# Substitutions in a minibinder against Ribonuclease HIII

The target is the RNase H type-2 domain of Ribonuclease HIII from *Exiguobacterium sibiricum*.

Target sequence: WSVVGSDEVGKGDFFGPLVVVAAYVDKTKIELVRELGVRDSKNVSDPEIRTIARDLHAVIPYEYRILHNPDYNRMQRTMTQGKMTALLHNSALNGLLTRLDEPPQAILIDQFAEKAVYYKHLSGETNQVKDNVYFSTKAEGIHVAVAAASILARAIFLKEMDQLSRQTGTEIPKGAGAKVDQVAASLLLRYGPERLQEWTKYHFANTKKAEALAKK

Starting binder: MQKVITLEDIKDFIKKTDDPELKKSAEGLEKFFEIKAKIDPDASKEAREIIRKGLREVLKLIRESL

Modelled complex:
């Protein structure tokens, strides 16, 4: 089957953007994509993610959307992360579909919300992608196009994190754990709360934890 | 803008390449695009990594020439 897959990266990360990729794998390209090392992204190291993504850029069409922290924080005032994610998936899918010579046989979205909730989030959108759309948890195991989208999204996320590390002068950790709180506290002390908002999903509990740590 | 490599790009690379190892890897890539190659399920991890590295190098060189 020739499939469009889509996935997101960054939802649980305090630092950095929300990234969505839609990727098309024609049935004739499935073996090549697998030979290049595409597999469940959880089993792929960060260096290998970057390498495979460069290969995929040359062999399959894909579209991405990046919601950077300032725009994320503005939108968060009026919408949930789930709605932001749905809007990004729909936008990336629309963009990718315009570049294909033929419609895909299926569109497989790595499920982050129930189908009904996804389309409720899109209710205000003029162009909703609805034809042959399927949702599944563990969609990377169903079709390699979702694994490809996952790898591409993670590669984009890692590049954005590299950029944040350069901007802040500090190695920016992934996730939302205790190390993230500590780094956030140091950046808060050094740059202030307005600058911290440029690099973070500010509504996360990590902000309050970092404020407490900065008071010592 | 993304440019996806075509079979013609690979064939052109094969004609222009003097390095015998690169030519062999490019011919392997051609076979994947022509749907004449499949993953050998019995191949060792090491053997598949050598093939992958060769394909990767050819893809890099073709991409840089576009």
């Amino acid at each position: 089957w020739s499939v469009v897959g889509s996935d997101e990266v960054g939802k649980g990360d305090f630092f950095g953007p929300l990234v969505v990729v839609a990727a098309y794998v024609d049935k004739t390209k499935i073996e090549l994509v697998r030979e290049l090392g595409v597999r469940d992204s959880k089993n792929v190291s960060d260096p290998e993610i970057r390498t495979i993504a460069r290969d995929l850029h040359a062999v399959i069409p894909y579209e991405y959307r990046i919601l950077h922290n300032p725009d994320y924080n503005r939108m968060q005032r009026t919408m949930t992360q789930g709605k932001m994610t749905a809007l990004l998936h729909n936008s990336a899918l629309n963009g990718l579909l315009t570049r294909l010579d033929e419609p895909p046989q299926a569109i497989l979205i790595d499920q982050f919300a129930e189908k009904a909730v996804y389309y409720k989030h899109l209710s205000g959108e003029t162009n909703q992608v609805k034809d042959n759309v399927y949702f599944s948890t563990k969609a990377e195991g169903i079709h390699v196009a979702v694994a490809a989208a996952s790898i591409l999204a993670r590669a984009i996320f890692l590049k954005e994190m590299d950029q944040l590390s350069r901007q802040t002068g500090t190695e920016i950790p992934k996730g939302a754990g205790a190390k993230v709180d500590q780094v956030a506290a140091s950046l808060l002390l050094r740059y202030g709360p307005e600058r911290l908002q440029e690099w973070t999903k500010y509504h996360f509990a990590n902000t309050k934890k970092a404020e407490a740590l900065a008071k010592k | 803008m993304q440019k996806v490599i075509t079979l013609e790009d690979i064939k052109d690379f094969i004609k222009k390449t003097d390095d015998p190892e690169l030519k062999k890897s490019a011919e392997g890539l051609e076979k994947f695009f022509e749907i004449k190659a499949k993953i050998d399920p019995d191949a060792s991890k090491e053997a598949r990594e050598i093939i992958r590295k060769g394909l990767r190098e050819v893809l890099k060189l073709i991409r840089e020439s576009l």

Every structure and binding outcome here comes from computation, and nothing was measured.

## Val4Tyr + Ile5Trp + Arg63Tyr

Predicted binding is far weaker than for the starting design, which remains the current lead. Originally, Val4 in the binder's N-terminal loop rests against target Val59, Ile60 and Pro61, while Ile5 pairs its backbone with target Ala58. Arg63 on binder helix 3 hydrogen-bonds to the backbone of target Arg54. The aromatic replacements may fit poorly, but the mutant cannot be placed reliably enough to tell.

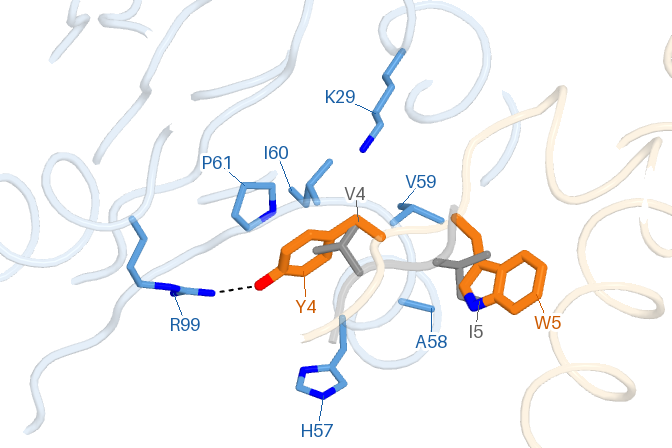
Val4Tyr and Ile5Trp near target Ala58 to Pro61, with old side chains in gray, new ones in orange and target residues in blue. The close-ups each come from a single predicted structure, whose polar contacts are dashed; a bond that most other predictions lack is treated as absent in the text.

## Gln2His + Ile5Met + Arg52His

The modelled interaction gets much weaker. In the lead, binder Gln2 hydrogen-bonds to target Arg99 and the backbones of target His57, Ile60 and Tyr62, while Arg52 on helix 3 forms a salt bridge with target Glu48. Histidine probably replaces neither the amide nor the charge well, though the mutant's position is uncertain.

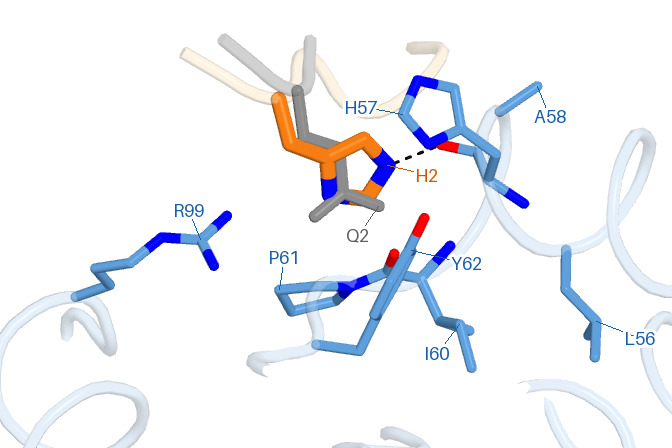
Gln2His with target His57, Ile60, Tyr62 and Arg99.

## Ile5Val + Ile35Thr + Arg48Tyr

Predicted binding is essentially unchanged, and the lead stays. Binder Val5 keeps the backbone bond to target Ala58, and Thr35, in the loop after helix 2, still touches target Thr28. On helix 3, Tyr48 trades a salt bridge with target Glu35 for simple packing, suggesting that this charge pair is dispensable.

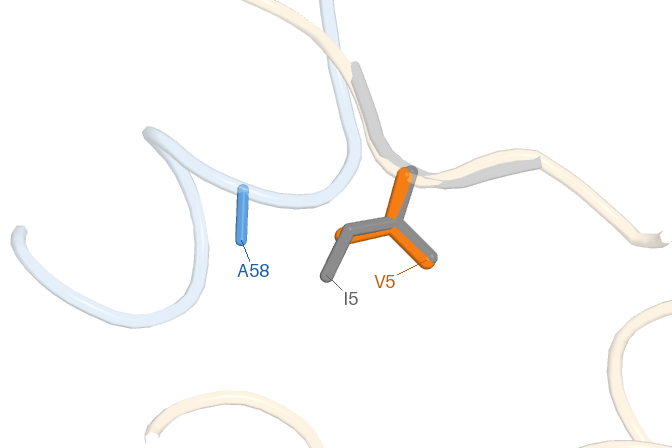
Ile5Val beside target Ala58.

## Ile35Asp + Ala37Tyr + Arg56Leu

This combination is computed to be unfavorable. Arg56 on binder helix 3 had formed a salt bridge with target Asp55 and a hydrogen bond to the backbone of target Leu36, and leucine's side chain can do neither. Without a dependable model of the complex, the two loop substitutions remain suspects too.

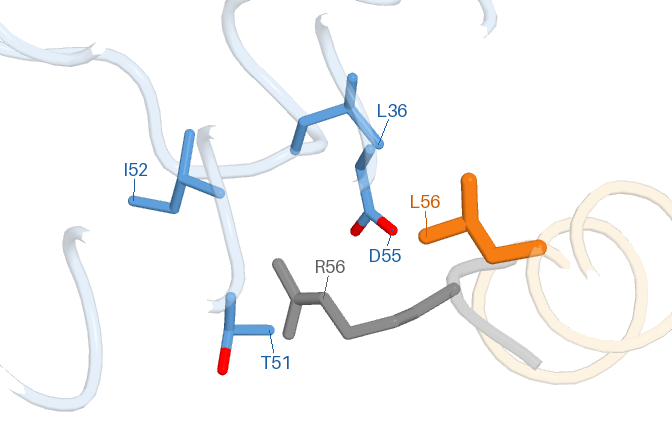
Arg56Leu with target Leu36, Thr51 and Asp55.

## Ile39His + Arg48His + Leu55Tyr

Here predicted binding is much weaker. Binder Ile39, in the loop before helix 3, had joined Arg48 and Leu55 around target Glu35. All three change at once and no convincing binding mode emerges, so the loss cannot be assigned to one.

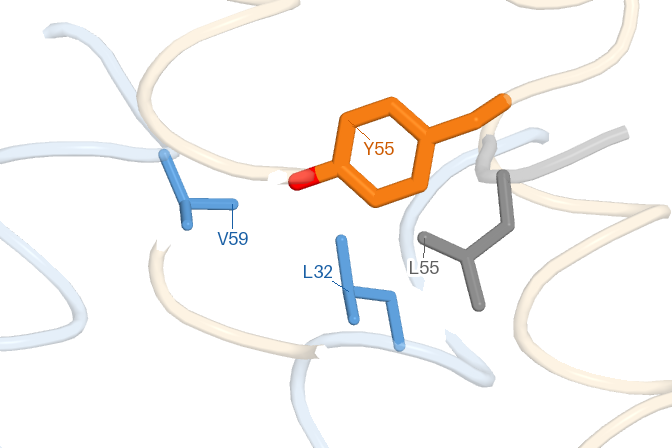
Leu55Tyr near target Leu32 and Val59, with the old binder laid onto the new pose.

## Val4Leu + Ile39His + Ile51Arg

Predicted binding is far stronger, and this mutant becomes the current lead. Binder Leu4 puts a larger aliphatic group on target Val59, Ile60 and Pro61. His39 keeps its backbone bond to target Glu31 and adds a hydrogen bond to target Glu35. On helix 3, Arg51 takes over the Glu35 salt bridge from binder Arg48, where Ile51 had only packed.

Fuller hydrophobic coverage and better partners for the carboxylate are both plausible explanations, but neither is isolated. His39 also appears in the previous mutant, so its companions matter.

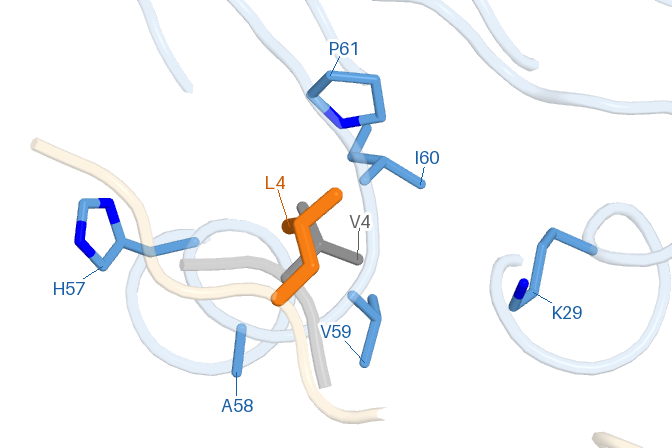
Val4Leu with target Val59, Ile60 and Pro61.

## Ile35Gly + Arg51Ile + Arg52Lys

The modelled interaction holds steady, and nothing is carried forward. Binder Gly35 loses touch with target Thr28, and Ile51 gives up the salt bridge to target Glu35. Lys52 still pairs with target Glu48 but lacks arginine's hydrogen bonds to the target backbone. Arg51 alone therefore seems unlikely to explain the preceding gain.

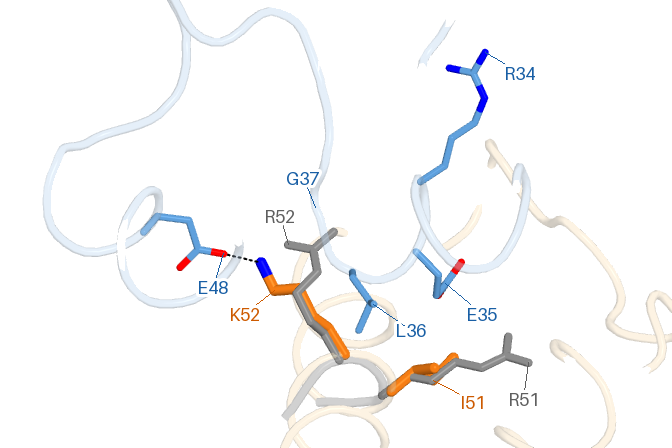
Arg52Lys and Arg51Ile with target Glu35, Leu36 and Glu48.

## Glu8Gln + Thr17Val + Phe32Tyr

Predicted binding is weaker than the lead's. Tyr32 on binder helix 2 keeps phenylalanine's packing against target Glu31, Leu32 and Glu35 and adds a hydrogen bond to that last residue. Binder positions 8 and 17 have no lasting contact with the target, so the interface does not explain the decline.

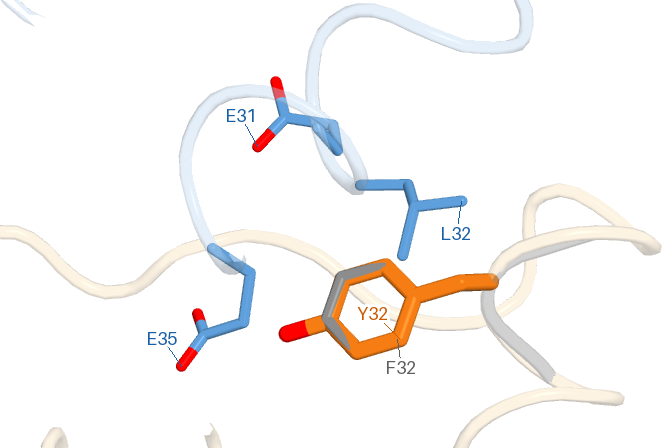
Phe32Tyr with target Glu31, Leu32 and Glu35.

## Ile35Gly + Arg52Lys + Ser65Ala

These substitutions are computed to be slightly favorable, and all enter the lead. Binder Lys52 preserves contact with target Leu36 and Glu48 without arginine's close approach to target Arg39, perhaps easing repulsion. Gly35 only grazes target Thr28, and Ala65 on helix 3 lies outside the interface. The earlier neutral mutant shared Gly35 and Lys52, so keeping Arg51 or adding Ala65 may supply the small difference.

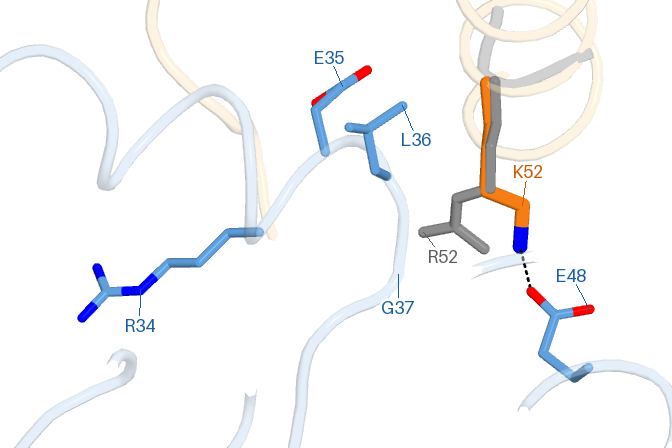
Arg52Lys with target Leu36 and Glu48.

## Gly28Leu + Phe32Tyr + Glu64Asp

Predicted binding hardly moves, leaving the lead in place. Binder Tyr32 again adds a hydrogen bond to target Glu35, while helical positions 28 and 64 stay clear of the target. An extra hydrogen bond need not pay off, since polar groups give up water to form it.

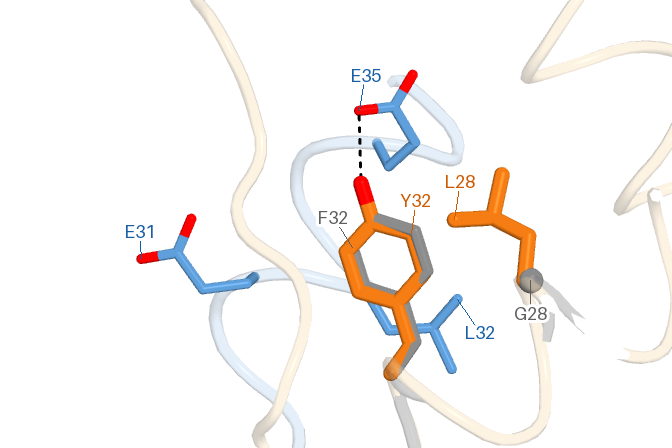
Phe32Tyr and Gly28Leu with target Glu31, Leu32 and Glu35.

## Phe32Tyr + Ser44Pro + Leu59Ile

The modelled interaction gets slightly stronger, making this the current lead. Binder Tyr32 bonds to target Glu35 as before. Ile59 on helix 3 retains leucine's contacts with target Leu36 and Val59 but leaves target Asp55. Pro44, off the interface, might stiffen the loop before helix 3. Given its mixed history, Tyr32 cannot take the credit alone.

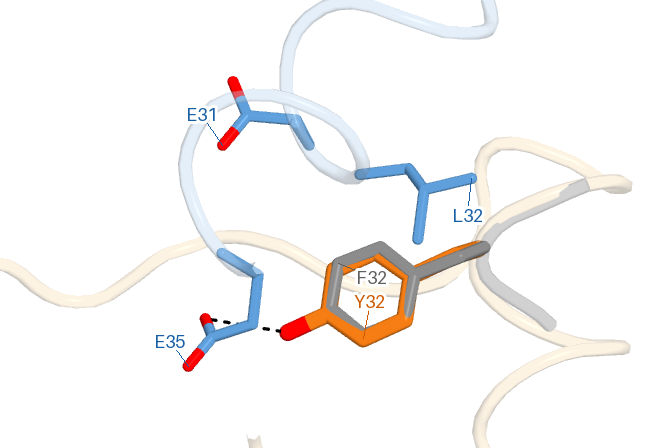
Phe32Tyr beside target Glu31, Leu32 and Glu35.

## Tyr32Thr + Lys52Phe + Arg56Tyr

This mutant is computed to be highly unfavorable. Binder Phe52 and Tyr56 both find packing partners, including target Thr51, but the salt bridges to target Glu48 and Asp55 vanish. The smaller Thr32 still hydrogen-bonds to target Glu35 but no longer packs against it. The new aromatic contacts apparently cannot repay these losses.

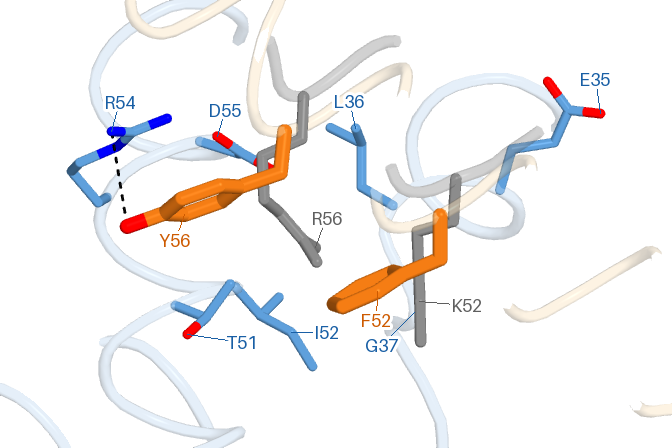
Lys52Phe and Arg56Tyr with target Leu36, Thr51, Arg54 and Asp55.

## Met1Ser + Lys15Glu + Lys53Asn

Predicted binding stays level, so the lead is retained. The binder's first residue goes from brushing target Arg99 to brushing target His57. Positions 15 and 53, on helices 1 and 3, do not engage the target, which may explain why changing their charges matters little.

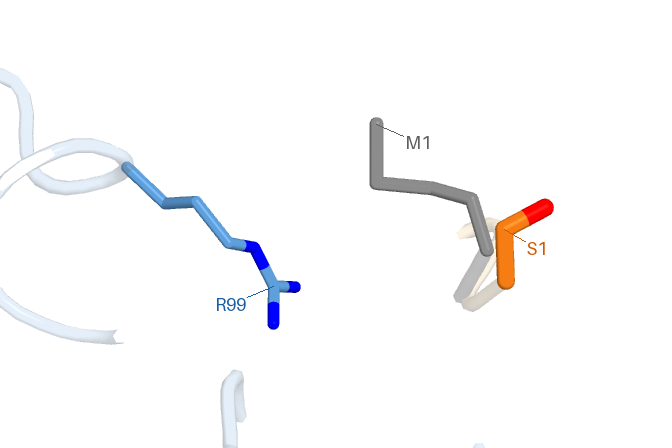
Met1Ser near target Arg99.

## Glu49Ile + Lys52Ile + Arg63Ala

These helix 3 substitutions are computed to be neutral and are not kept. Binder Ile52 loses the salt bridge to target Glu48, Ala63 loses the bond to the backbone of target Arg54, and position 49 remains outside the interface. Both lost interactions look expendable.

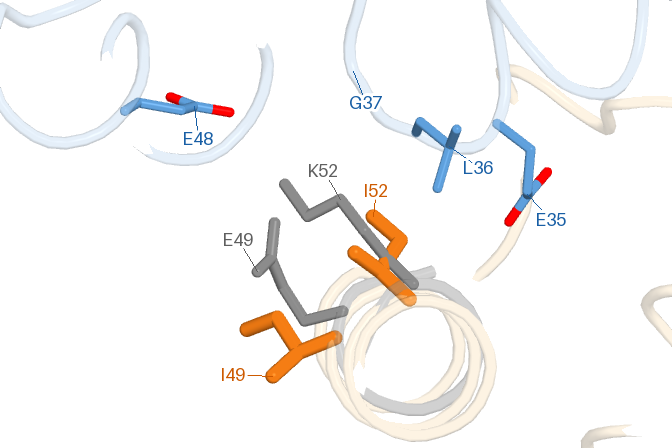
Lys52Ile and Glu49Ile with target Glu35, Leu36 and Glu48.

## Ile50Arg + Arg51Ile + Lys53Asn

The modelled interaction is about as strong as before, and the lead stands. Binder Ile51 still lies against target Glu35 without the salt bridge, and neither Arg50 nor Asn53 engages the target. Once again, the charge at position 51 appears optional.

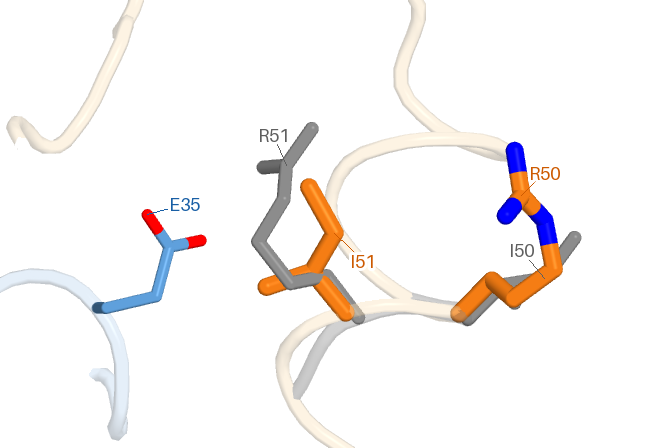
Arg51Ile and Ile50Arg with target Glu35.

## Asp18Glu + Gly28Leu + Lys45Leu

Neither predicted binding nor the lead changes appreciably. These binder positions, in a loop and on helices 2 and 3, make no persistent target contact before or after, so the added leucines seem to have nothing there to cover.

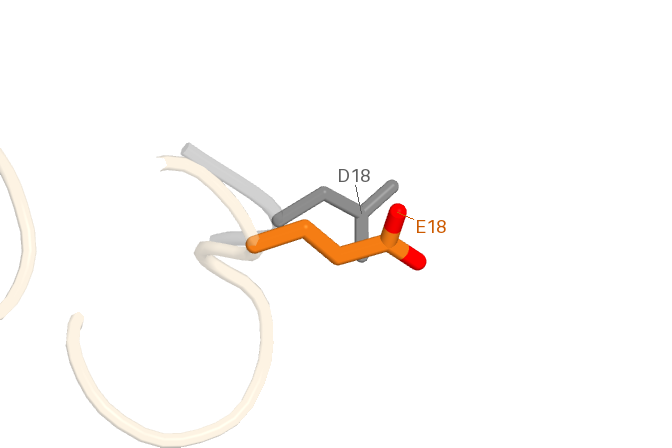
Asp18Glu, with no target residue close enough to draw.

## Lys3Ile + Phe33His + Arg56His

The modelled interaction gets weaker. Binder His56 reduces the salt bridge with target Asp55 to a hydrogen bond and drops the bond to target Leu36's backbone. On helix 2, His33 gains a backbone hydrogen bond with target Lys29 but loses phenylalanine's contact with target Leu32. Either change could be responsible, while Ile3 remains peripheral.

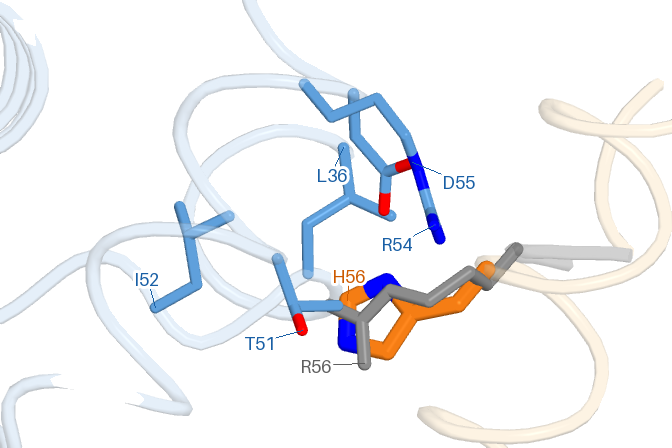
Arg56His with target Leu36, Thr51 and Asp55.

## Asp18Gln + Glu27Gln + Arg63Ala

Predicted binding is about the same, and the lead holds. Binder positions 18 and 27 are outside the interface. Ala63 again gives up the backbone bond to target Arg54 and only skims target Ala58, further suggesting that Arg63 contributes little.

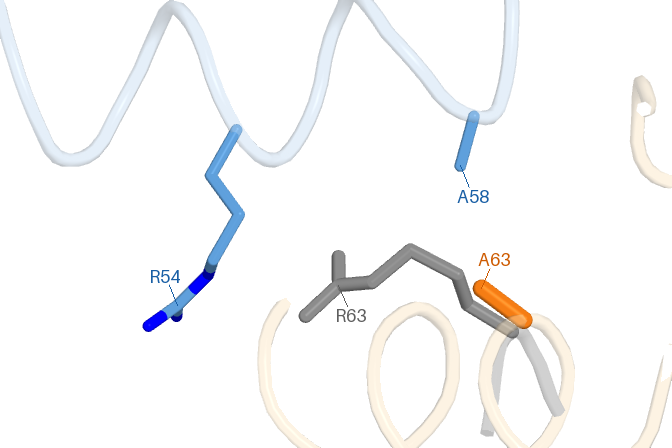
Arg63Ala with target Arg54 and Ala58.

## Gln2Ile + Tyr32Phe + His39Pro

Predicted binding is far weaker. Binder Ile2 touches target His57 but loses glutamine's whole hydrogen-bond network. Pro39, which has no backbone NH, loses the bonds to target Glu31 and Glu35, and Phe32 also drops its bond to target Glu35. Earlier leads managed with Phe32, so positions 2 and 39 are the likelier causes.

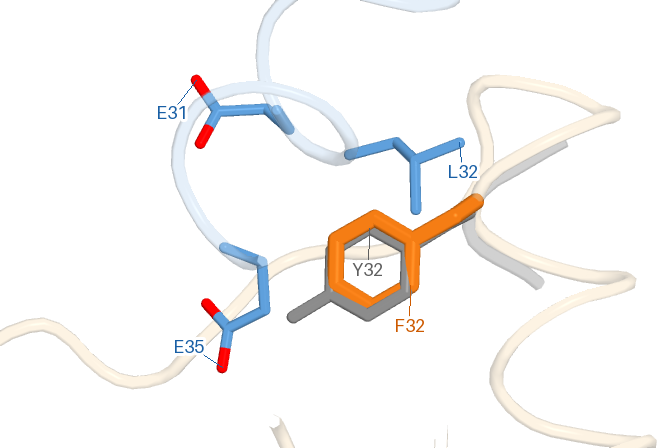
Tyr32Phe with target Glu31, Leu32 and Glu35.

## The final design and what the target favors

The best design comes from the Phe32Tyr + Ser44Pro + Leu59Ile mutant, which also inherits Val4Leu + Ile39His + Ile51Arg and Ile35Gly + Arg52Lys + Ser65Ala. Its predicted binding is far stronger than the starting design's, and its interface is modelled with confidence.

Final binder: MQKLITLEDIKDFIKKTDDPELKKSAEGLEKYFEGKAKHDPDAPKEAREIRKKGLREVIKLIREAL

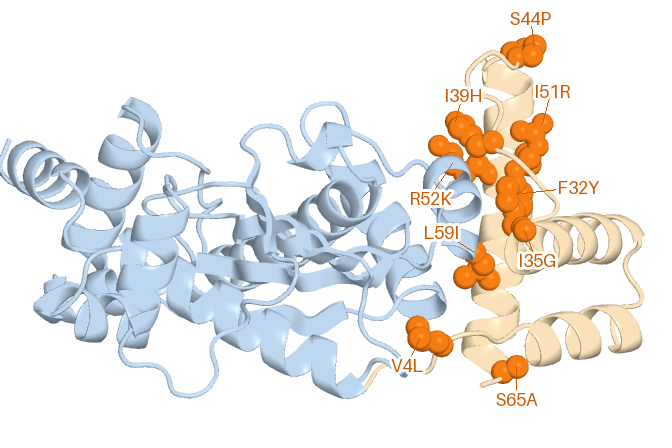
The final complex, with the target in pale blue, the binder in pale orange and side chains that differ from the start as orange spheres.

The predictions favor glutamine at binder position 2 to bond with the target backbone, and arginine at 56 to reach target Asp55 and Leu36. Every mutant replacing either fares worse, although always alongside other substitutions. Around target Glu35, the best design uses histidine at 39, an aromatic ring at 32 and arginine at 51, where isoleucine is also tolerated.

For hydrophobic packing, the models favor binder Leu4 on target Val59 to Pro61, Leu29 and Phe33 on target Leu32, and an aliphatic residue at 59 on target Leu36 and Val59. Binder position 5 bonds through its backbone and accepts isoleucine or valine, while the charges at 52 and 63 appear optional. The predictions argue against crowding the N-terminal loop with aromatics, placing proline at 39, or trading the polar anchors at 2 and 56 for packing alone.